The starting design is a 65-residue minibinder that folds into three helices, modelled against a bacterial ester cyclase whose sequence here may be one domain of a longer protein. Every structure in this post is a computed model, and whether an edit helped, hurt or did nothing was also judged by computation, not measured at the bench.

Target sequence: MAPPIYYIARGFMFVLSSMIAKKLNYLFIPILMFSVANTSLATEDEKMKILEKNRNTVTRYFEEVWNQGKLDVLDEILSPEYINHSPGFENPKPGSEGLKPIVSAIRNGFPDLKYIIEKLIVTDDYVAVYVTMTGTHTGVFFGIEPTGRKIEVHQMQFERIVDGKMIEHWRVTDDLSMMRQLDQIK
Starting design: DDDDDKQILKKIILFLILYIASYQPFFGSMIKAFKNEGISEEEIKEALEKQSARLNIMKEIMEKV

Backbone model:
């Protein structure tokens, strides 16, 4: 039985690269190897730019929008077709118009809201984020009157990104810890 | 190609995170349930405990990458 397809493809790529280098060990090899290497570097450079752009989009989402309340940044970093699969509110509008009220409502409940990015896993089309959310409950939050209590809860978020803009969002919050910290459940 | 293998692993992990995240209850529905819309506190606690367990699994997976 043949090994997994990715292993076979990877093996062929390495063998071909090695065979080309060894068979072209003549006066012209430095020129060919330079052209192949430059092509590979350009491809990796473009991939790294995509990853850095995706990282920057998610970083601005937490630092500028959530931590600083700069809602207009959402118009820059969200696709007009953005869908929030974990809104906390019913039937949000797509795009930035649906997310701005959610950010405002949560920041009203916790005006000192702070997201700390613990870890990012960045790819060319998705970013997974592990964050810690802190704040002091001094405003109304989902109908809960201010408790004055502090929260420190963890979240996992998953962002689909196209052309450096967030187009889909999922979130898991440790809501048990949040409800206990707000003295709403034992 | 170790970089390609690492990228494949990251995508597998992101798929698992997406799968788990797709089962999150809607937070507004949880607040309504807590405000006594016919769901017991015990049922709410059980759902929240399952959510916390899933989140801890996702955290552990991400920390190993």
């Amino acid at each position: 039985m043949a090994p997994p397809i990715y292993y076979i493809a990877r093996g062929f790529m390495f063998v071909l690269s090695s065979m080309i280098a060894k068979k072209l060990n003549y006066l012209f090899i430095p020129i060919l190897m330079f052209s192949v290497a430059n092509t590979s570097l350009a491809t990796e450079d473009e991939k790294m730019k995509i990853l850095e752009k995706n990282r920057n989009t998610v970083t601005r989402y937490f630092e500028e929008v959530w931590n600083q309340g700069k809602l207009d940044v959402l118009d820059e970093i969200l696709s007009p077709e953005y869908i929030n699969h974990s809104p906390g509110f019913e039937n949000p509008k797509p795009g930035s118009e649906g997310l701005k009220p959610i950010v405002s409502a949560i920041r009203n409940g916790f005006p000192d809201l702070k997201y700390i990015i613990e870890k990012l896993i960045v790819t060319d089309d998705y970013v997974a984020v592990y964050v810690t959310m802190t704040g002091t409950h001094t405003g109304v939050f989902f109908g809960i009157e201010p408790t004055g209590r502090k929260i420190e809860v963890h979240q996992m978020q998953f962002e689909r990104i196209v052309d450096g803009k967030m187009i889909e969002h999922w979130r898991v919050t440790d809501d048990l810890s949040m409800m206990r910290q707000l003295d709403q459940i034992k | 190609d170790d970089d390609d293998d690492k990228q494949i692993l990251k995508k597998i992990i992101l798929f698992l995170i997406l799968y788990i995240a797709s089962y999150q209850p809607f937070f507004g529905s949880m607040i309504k349930a807590f405000k006594n819309e016919g769901i017991s506190e015990e049922e709410i606690k059980e759902a929240l405990e399952k959510q916390s367990a899933r989140l801890n699994i996702m955290k552990e997976i991400m920390e190993k990458v």

In the starting model, helix 1 of the binder lies along a greasy strip of target strands, with Leu14, Ile17 and Leu18 reaching target residues such as Ile121, Tyr126, Phe158 and Trp170. Nearby, binder Lys11 pairs with the acidic target residues Asp124 and Asp125. Helix 2 places Phe27 against target Phe141, Phe142 and Met178, and Phe34 against Met179 and Ile185. Helix 3 mixes polar and greasy contacts: Gln51, Ser52 and Leu55 sit around target Val172 to Asp175, while Met62 covers a cluster that includes target Ile121, Ala128 and Met156. Each round below edits the best design so far, which I'll call the baseline.

The opening round was E41V/Q51F, both on helix 3. Glu41 rested against target Ile185. Gln51 lay on target Val172 and hydrogen-bonded to both the backbone of Thr173 and Asp175. The edited protein was predicted to be a weaker binder, so the baseline stayed put. The model gave no trustworthy placement for either new side chain. A likely reason is that neither valine nor phenylalanine can replace the hydrogen bonds Gln51 made, though the pair was tested together and the blame can't be divided.

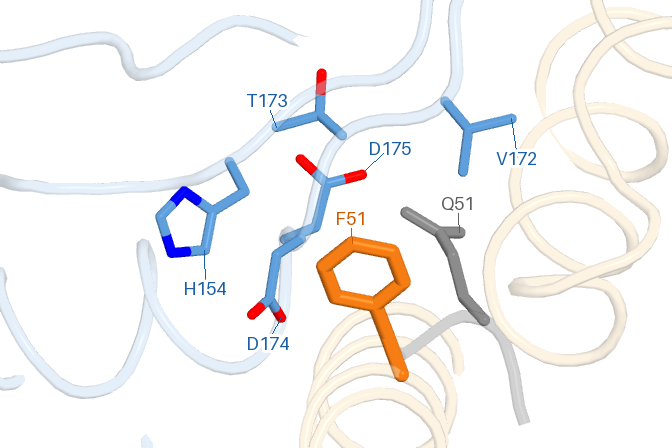
Q51F, with the variant laid onto the earlier design's pose, near target His154, Val172, Thr173, Asp174 and Asp175; the old side chain is gray, the new one orange and the target's residues blue. Dashes in these pictures mark polar contacts in a single prediction; a bond that most other predictions lack is treated as absent in the text.

Next came S52Q, one position along helix 3. Ser52 made a single hydrogen bond to target Asp174. Our calculations indicated that S52Q favored complex formation with the target, and it became the new baseline. Gln52 kept the bond to Asp174, added one to target Ser177, and lay against Asp174 as well. The binder also shifted in its site, with Glu41 now hydrogen-bonding to the backbone of target Lys186 and Phe34 losing Ile185. The longer amide side chain probably helped by reaching two polar partners instead of one.

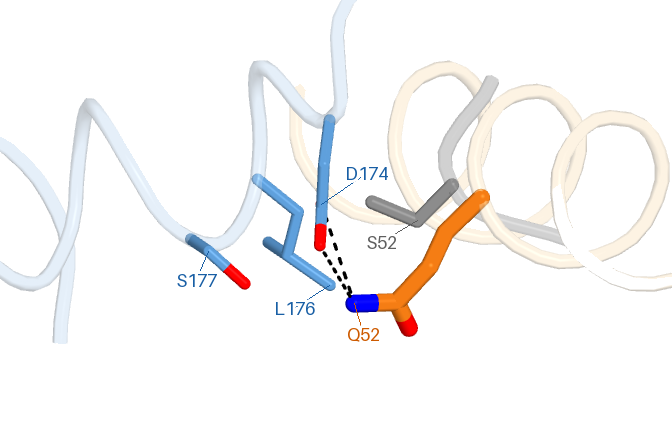
S52Q, with the old binder laid onto the new pose, beside target Asp174, Leu176 and Ser177.

F26P changed the loop between helices 1 and 2. After the previous shift, Phe26 only grazed target Asp175. The model suggests that F26P leaves affinity for the target higher than before, and the edit was carried forward. Pro26 made no more than light contact with target Pro87, and the pose moved again. These contacts don't explain the gain. One possibility is that proline, a rigid residue, suits this loop better than a large aromatic with little to hold.

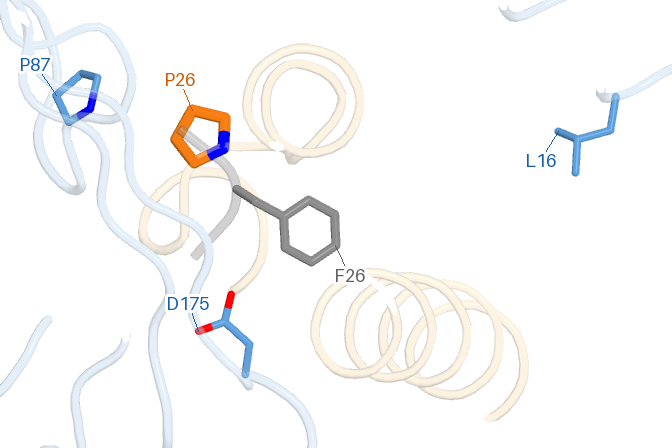
F26P in the binder's loop, shown with target Leu16, Pro87 and Asp175.

The same loop was edited again with Y23E. Tyr23 of the binder had no steady contact with the target. In simulations of the complex, the Y23E variant was predicted to bind less favorably than the baseline, which was kept. Glu23 found no steady partner either, although the binder's Tyr19 picked up a hydrogen bond to the backbone of the target's own Lys23. Nothing in the contacts accounts for the loss. It may reflect what the aromatic ring did within the binder, but that is a guess.

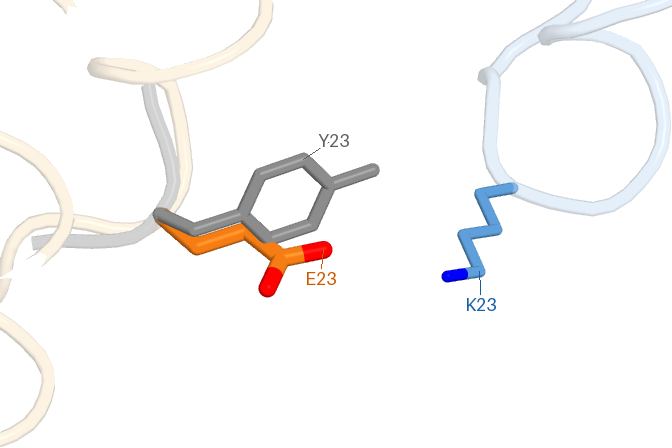
Y23E, drawn with the target's Lys23.

D4E/K6E went into the start of helix 1. Asp4 formed a salt bridge with target Lys47, while Lys6 had no steady contact. In terms of predicted binding, the pair was neither a gain nor a loss relative to the baseline, and it was not adopted. Glu4 only brushed Lys47, and Glu6 touched nothing steadily. Since the salt bridge faded without a visible penalty, it was probably worth little, as is common for charge pairs exposed to water.

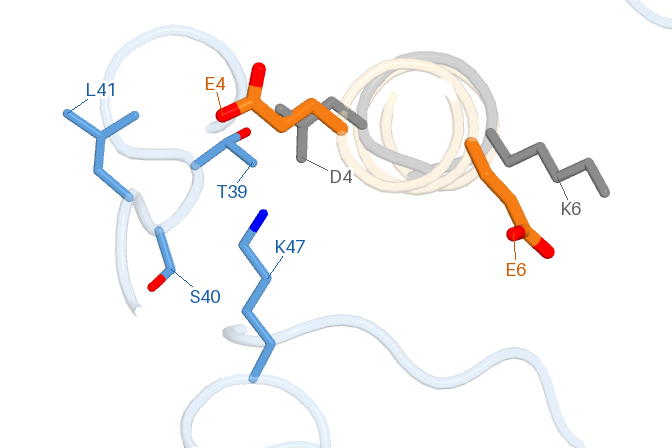
D4E and K6E near target Thr39, Ser40, Leu41 and Lys47.

M62I tested the far end of helix 3. Met62 lay across a broad greasy patch: target Leu120, Ile121, Ala128, Val129 and Met156, plus Lys119 and Tyr130. Swapped into the baseline, the edit was not predicted to alter binding, and methionine stayed. Ile62 gave up Leu120 and Val129 but held the other five, and the binder's Ile17 gained contact with target Met156. Both side chains are greasy and of similar bulk, which likely explains the tie.

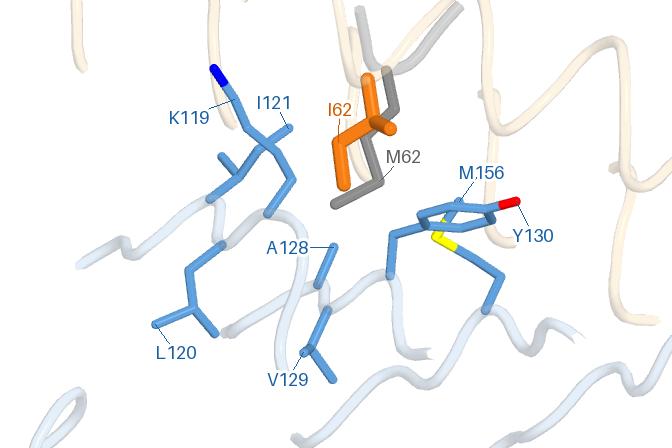
M62I over target Lys119, Leu120, Ile121, Ala128, Val129, Tyr130 and Met156.

Q7L returned to helix 1, where Gln7 rested on target Thr123. The edit was predicted to leave an equally good binder, so the baseline did not change. Leu7 kept Thr123 and added target Thr39. Threonine offers a greasy methyl group alongside its hydroxyl, so a leucine can plausibly sit there as comfortably as a glutamine.

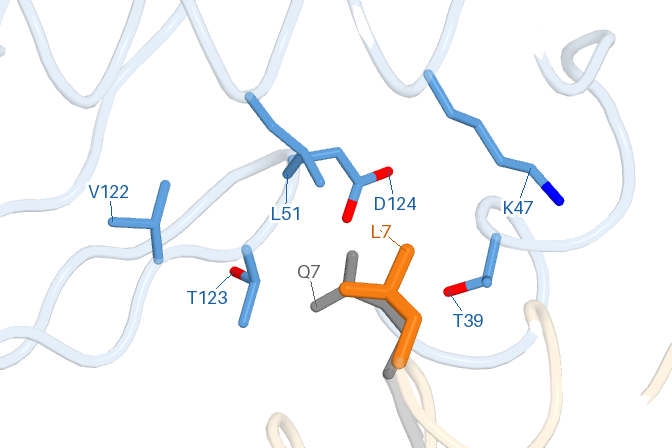
Q7L beside target Thr39, Lys47, Leu51, Val122, Thr123 and Asp124.

K10E/L16M/L48I spread three edits over two helices. Lys10, on helix 1, lay against target Ile121, close to the acidic pair Asp124 and Asp125. Leu16 had no steady target contact. Leu48, on helix 3, covered target Asp175 and Leu176. Our calculations indicated that the trio strongly disfavored complex formation with the target, and it was dropped. None of the three new side chains could be placed reliably. An acid at position 10, near two target aspartates, would be expected to meet repulsion, but with three edits at once that remains a suspicion.

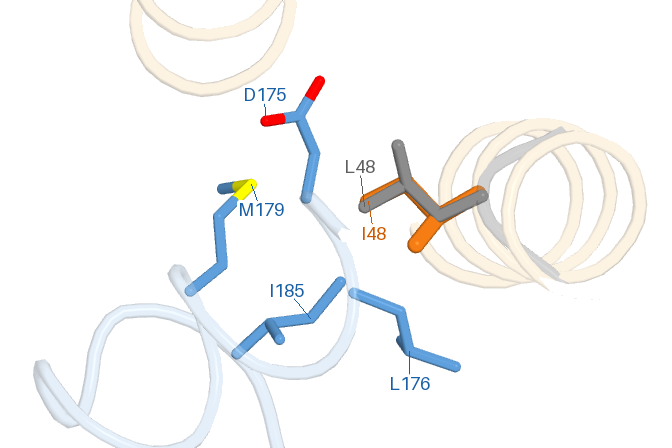
L48I, with the variant laid onto the earlier design's pose, near target Asp175, Leu176, Met179 and Ile185.

I8M was a single edit on helix 1, where Ile8 sat against target Val36. The model suggests that I8M leaves affinity for the target where it was, and isoleucine was retained. Met8 had only a light touch on Val36. One greasy residue replaced another at a spot with a single small partner, so a small effect is unsurprising.

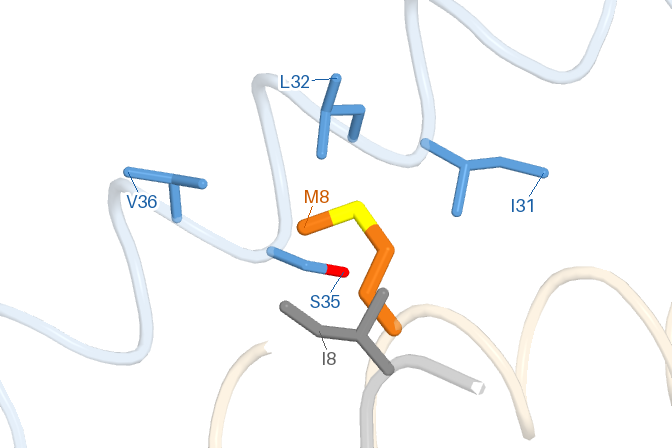
I8M near target Ile31, Leu32, Ser35 and Val36.

E41D came back to the start of helix 3. In the baseline, Glu41 lay against target Ile185 and hydrogen-bonded to the backbone of target Lys186. In simulations of the complex, the E41D variant was predicted to bind less favorably than the baseline, so glutamate stayed. Asp41 had no steady target contact, and nearby Lys35 and Lys45 lost their holds on target Gln184 and Ile185. Aspartate carries the same charge on a shorter side chain, so reach, not charge, is the probable problem.

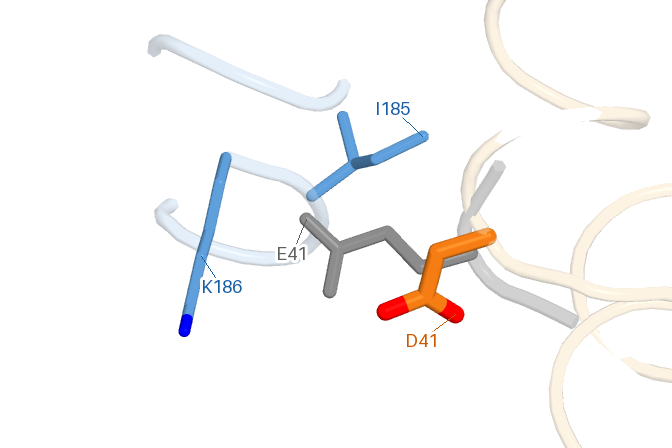
E41D beside target Ile185 and Lys186.

P25I/F34Y/E63D touched three separate places. Pro25, in the first loop, had no steady target contact. Phe34, on helix 2, lay against target Met179. Glu63, late in helix 3, only skimmed target Lys119. In terms of predicted binding, the set was a large improvement over the baseline, and all three edits were carried forward. Tyr34 kept Met179, regained Ile185 and hydrogen-bonded to the backbone of target Gln184. Ile25 merely grazed Asp175, Asp63 did no more than Glu63 had, and Gln24 gained contacts with target Ser86 and Arg171. Tyrosine's added hydroxyl on a retained ring is the most visible change, but no round separated the three edits.

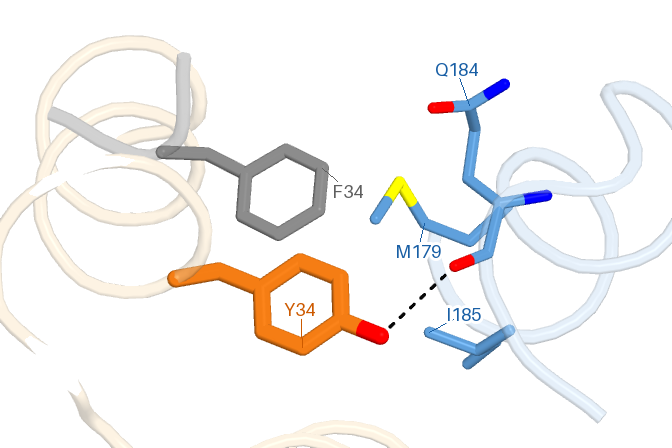
F34Y beside target Met179, Gln184 and Ile185.

K10I revisited position 10, where Lys10 still rested on target Ile121. Swapped into the baseline, the edit was not predicted to alter binding, and lysine was kept. Ile10 lightly touched target Ile121 and Thr123, while Lys45 regained Ile185. The lysine had no salt bridge in this baseline, so swapping it for a neutral, greasy residue may have cost little.

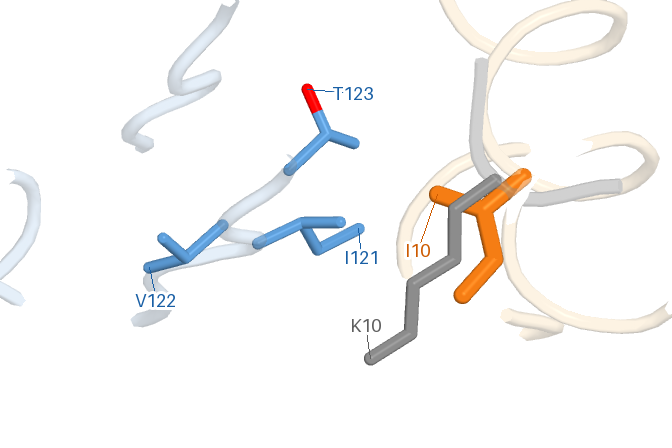
K10I near target Ile121, Val122 and Thr123.

F15L/L18M changed two greasy residues on helix 1. Phe15 reached target Ile31, Leu32, Ser35 and Tyr126, and Leu18 lay on target Phe158 and Trp170. The double edit was predicted to leave an equally good binder, and the baseline held. Leu15 lost all its steady contacts, while Met18 kept both of its partners and added Tyr126. The new contact may have offset part of the loss, but the two effects can't be separated.

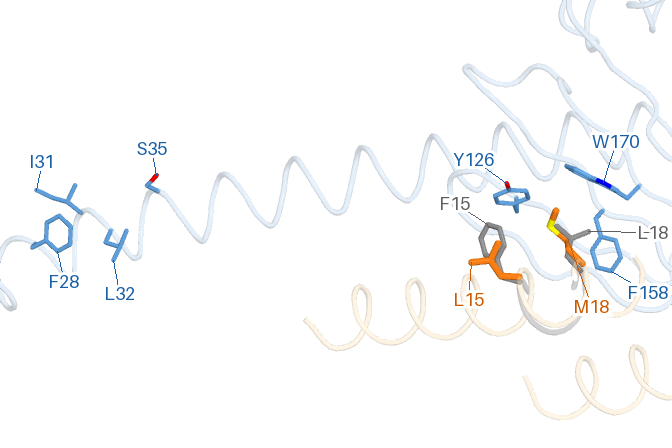
F15L and L18M near target Phe28, Ile31, Leu32, Ser35, Tyr126, Phe158 and Trp170.

A21E/Q24R worked where helix 1 runs into the loop. Ala21 sat against target Val172. Gln24 lay on target Ser86 and Arg171 and hydrogen-bonded to Arg171, Asp175 and the backbone of Thr173. Our calculations indicated that the pair favored complex formation with the target, and it became the new baseline. Glu21 now hydrogen-bonded to and lay against target Trp170, while Arg24 kept Ser86 and hydrogen-bonded to the backbone of His85. The pose shifted too: Lys10 gained a salt bridge with target Asp124, and Asp4 lost the one with Lys47. Longer polar side chains probably found better partners here, though credit belongs to the pair.

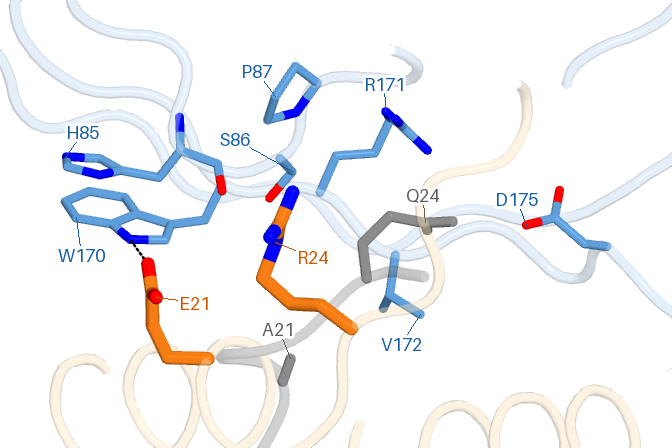
Q24R and A21E near target His85, Ser86, Pro87, Trp170, Arg171, Val172 and Asp175.

K32N/S40T took on helix 2 and the loop after it. Lys32 lay against target Phe89, and Ser40 had no steady contact. The model suggests that the pair leaves affinity for the target where it was, and it was not adopted. Neither Asn32 nor Thr40 touched the target steadily, and Lys35 lost its hydrogen bond to Gln184. The contact between Lys32 and Phe89 was probably a minor one.

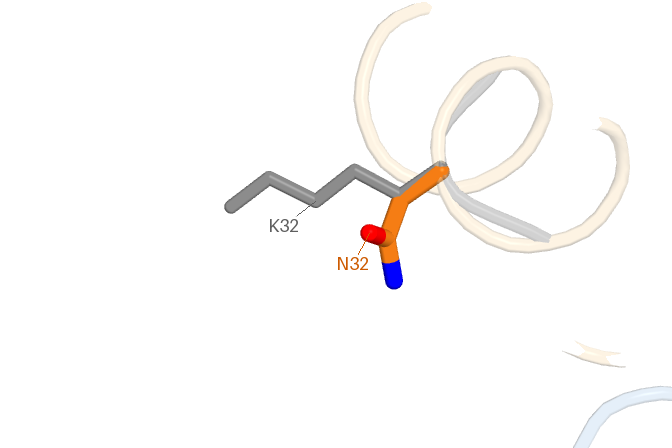
K32N, with the old binder laid onto the new pose and no target residue close enough to be drawn.

D1M/K32N/I44F repeated the asparagine alongside two other edits. Asp1, at the binder's tip, and Ile44, on helix 3, had no steady target contacts, while Lys32 again lay on Phe89. In simulations of the complex, this variant was predicted to bind less favorably than the baseline, which remained in place. Phe44 did gain target Met179 and Ile185, but Ile20 lost Arg171, Phe27 lost Ile144 and Met30 lost Met179. The bulky new ring may have disturbed its neighbors. K32N had looked harmless beside S40T, yet D1M and I44F were never tested apart.

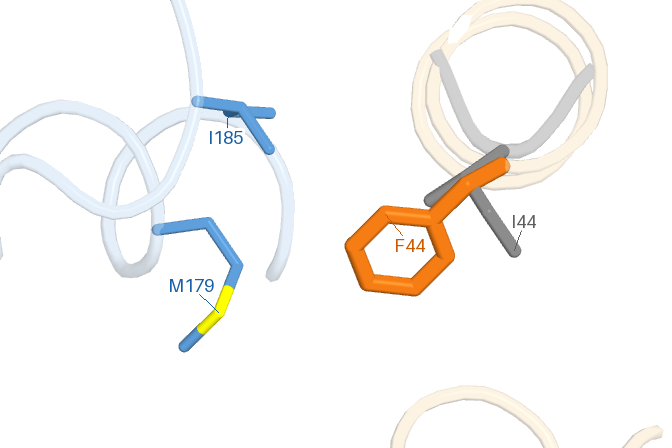
I44F, with the old binder laid onto the new pose, beside target Met179 and Ile185.

I20F concerned the middle of the interface. Ile20, on helix 1, touched target Phe158, Trp170, Arg171 and Val172. In terms of predicted binding, the edit was a large step backward from the baseline, and isoleucine stayed. Phe20 kept Phe158 and Val172 but lost Trp170 and Arg171. Glu21's hydrogen bond to Trp170 and Lys10's salt bridge with Asp124 vanished as well. The larger aromatic ring was probably too big for a spot that isoleucine filled.

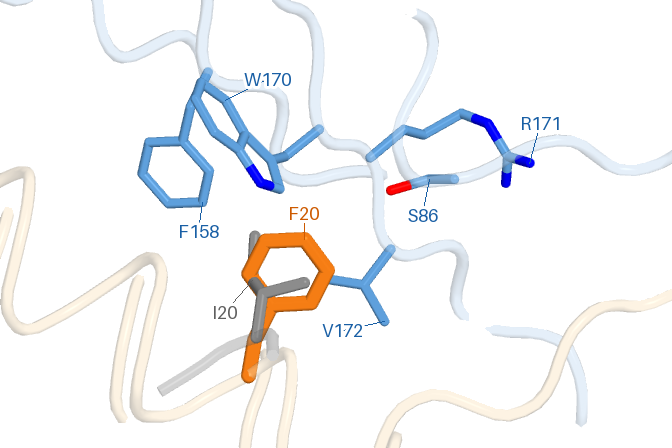
I20F, with the old binder laid onto the new pose, near target Ser86, Phe158, Trp170, Arg171 and Val172.

That was the last round, so the overall best is the baseline that came out of A21E/Q24R. It carries S52Q, F26P, P25I, F34Y, E63D, A21E and Q24R, and is predicted to bind far better than the starting design.

Final design: DDDDDKQILKKIILFLILYIESYRIPFGSMIKAYKNEGISEEEIKEALEKQQARLNIMKEIMDKV

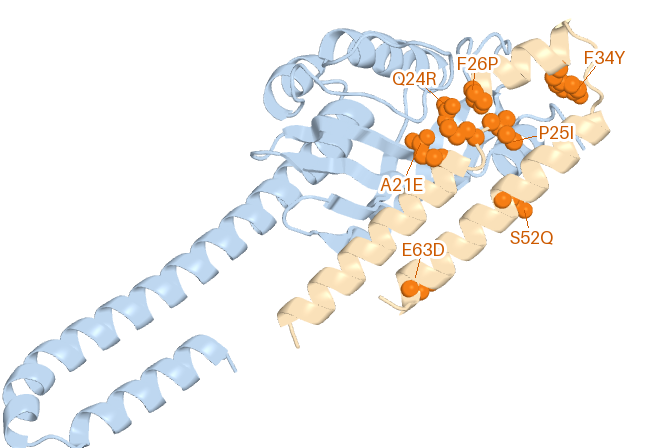
The whole final complex, with the target in pale blue, the binder in pale orange and the side chains that differ from the start as orange spheres.

What do the predictions say this target wants from a binder? Along helix 1, they favor a greasy face against target Tyr126, Phe158 and Trp170. Isoleucine at position 20 is its clearest requirement, and phenylalanine there is best avoided. Position 18 tolerated methionine in a paired test, and positions 7 and 8 were forgiving. At position 10, lysine can pair with target Asp124 and Asp125, and isoleucine did equally well in an earlier baseline; glutamate is a poor bet, though it was only tested in company.

On helix 3, the predictions favor side chains that reach polar partners. Glutamine at 52 outdid serine by reaching target Asp174 and Ser177. Glutamate at 41 should be kept, since the shorter aspartate did worse and valine appeared in a losing pair. Glutamine at 51 looks worth keeping for its hydrogen bonds to Thr173 and Asp175, with phenylalanine a doubtful substitute. Position 62 needs a greasy residue, and methionine or isoleucine will serve.

Around helix 2 and its preceding loop, tyrosine at 34, glutamate at 21 and arginine at 24 all came in with winning combinations and make sensible contacts, but none was proven alone. Proline at 26 did earn its place alone, for reasons the contacts leave open. Finally, extra contact is no guarantee: phenylalanine at 44 gained two greasy partners in a variant that was still predicted to bind less well, and glutamate at 23 was unfavorable at a position that never steadily touched the target.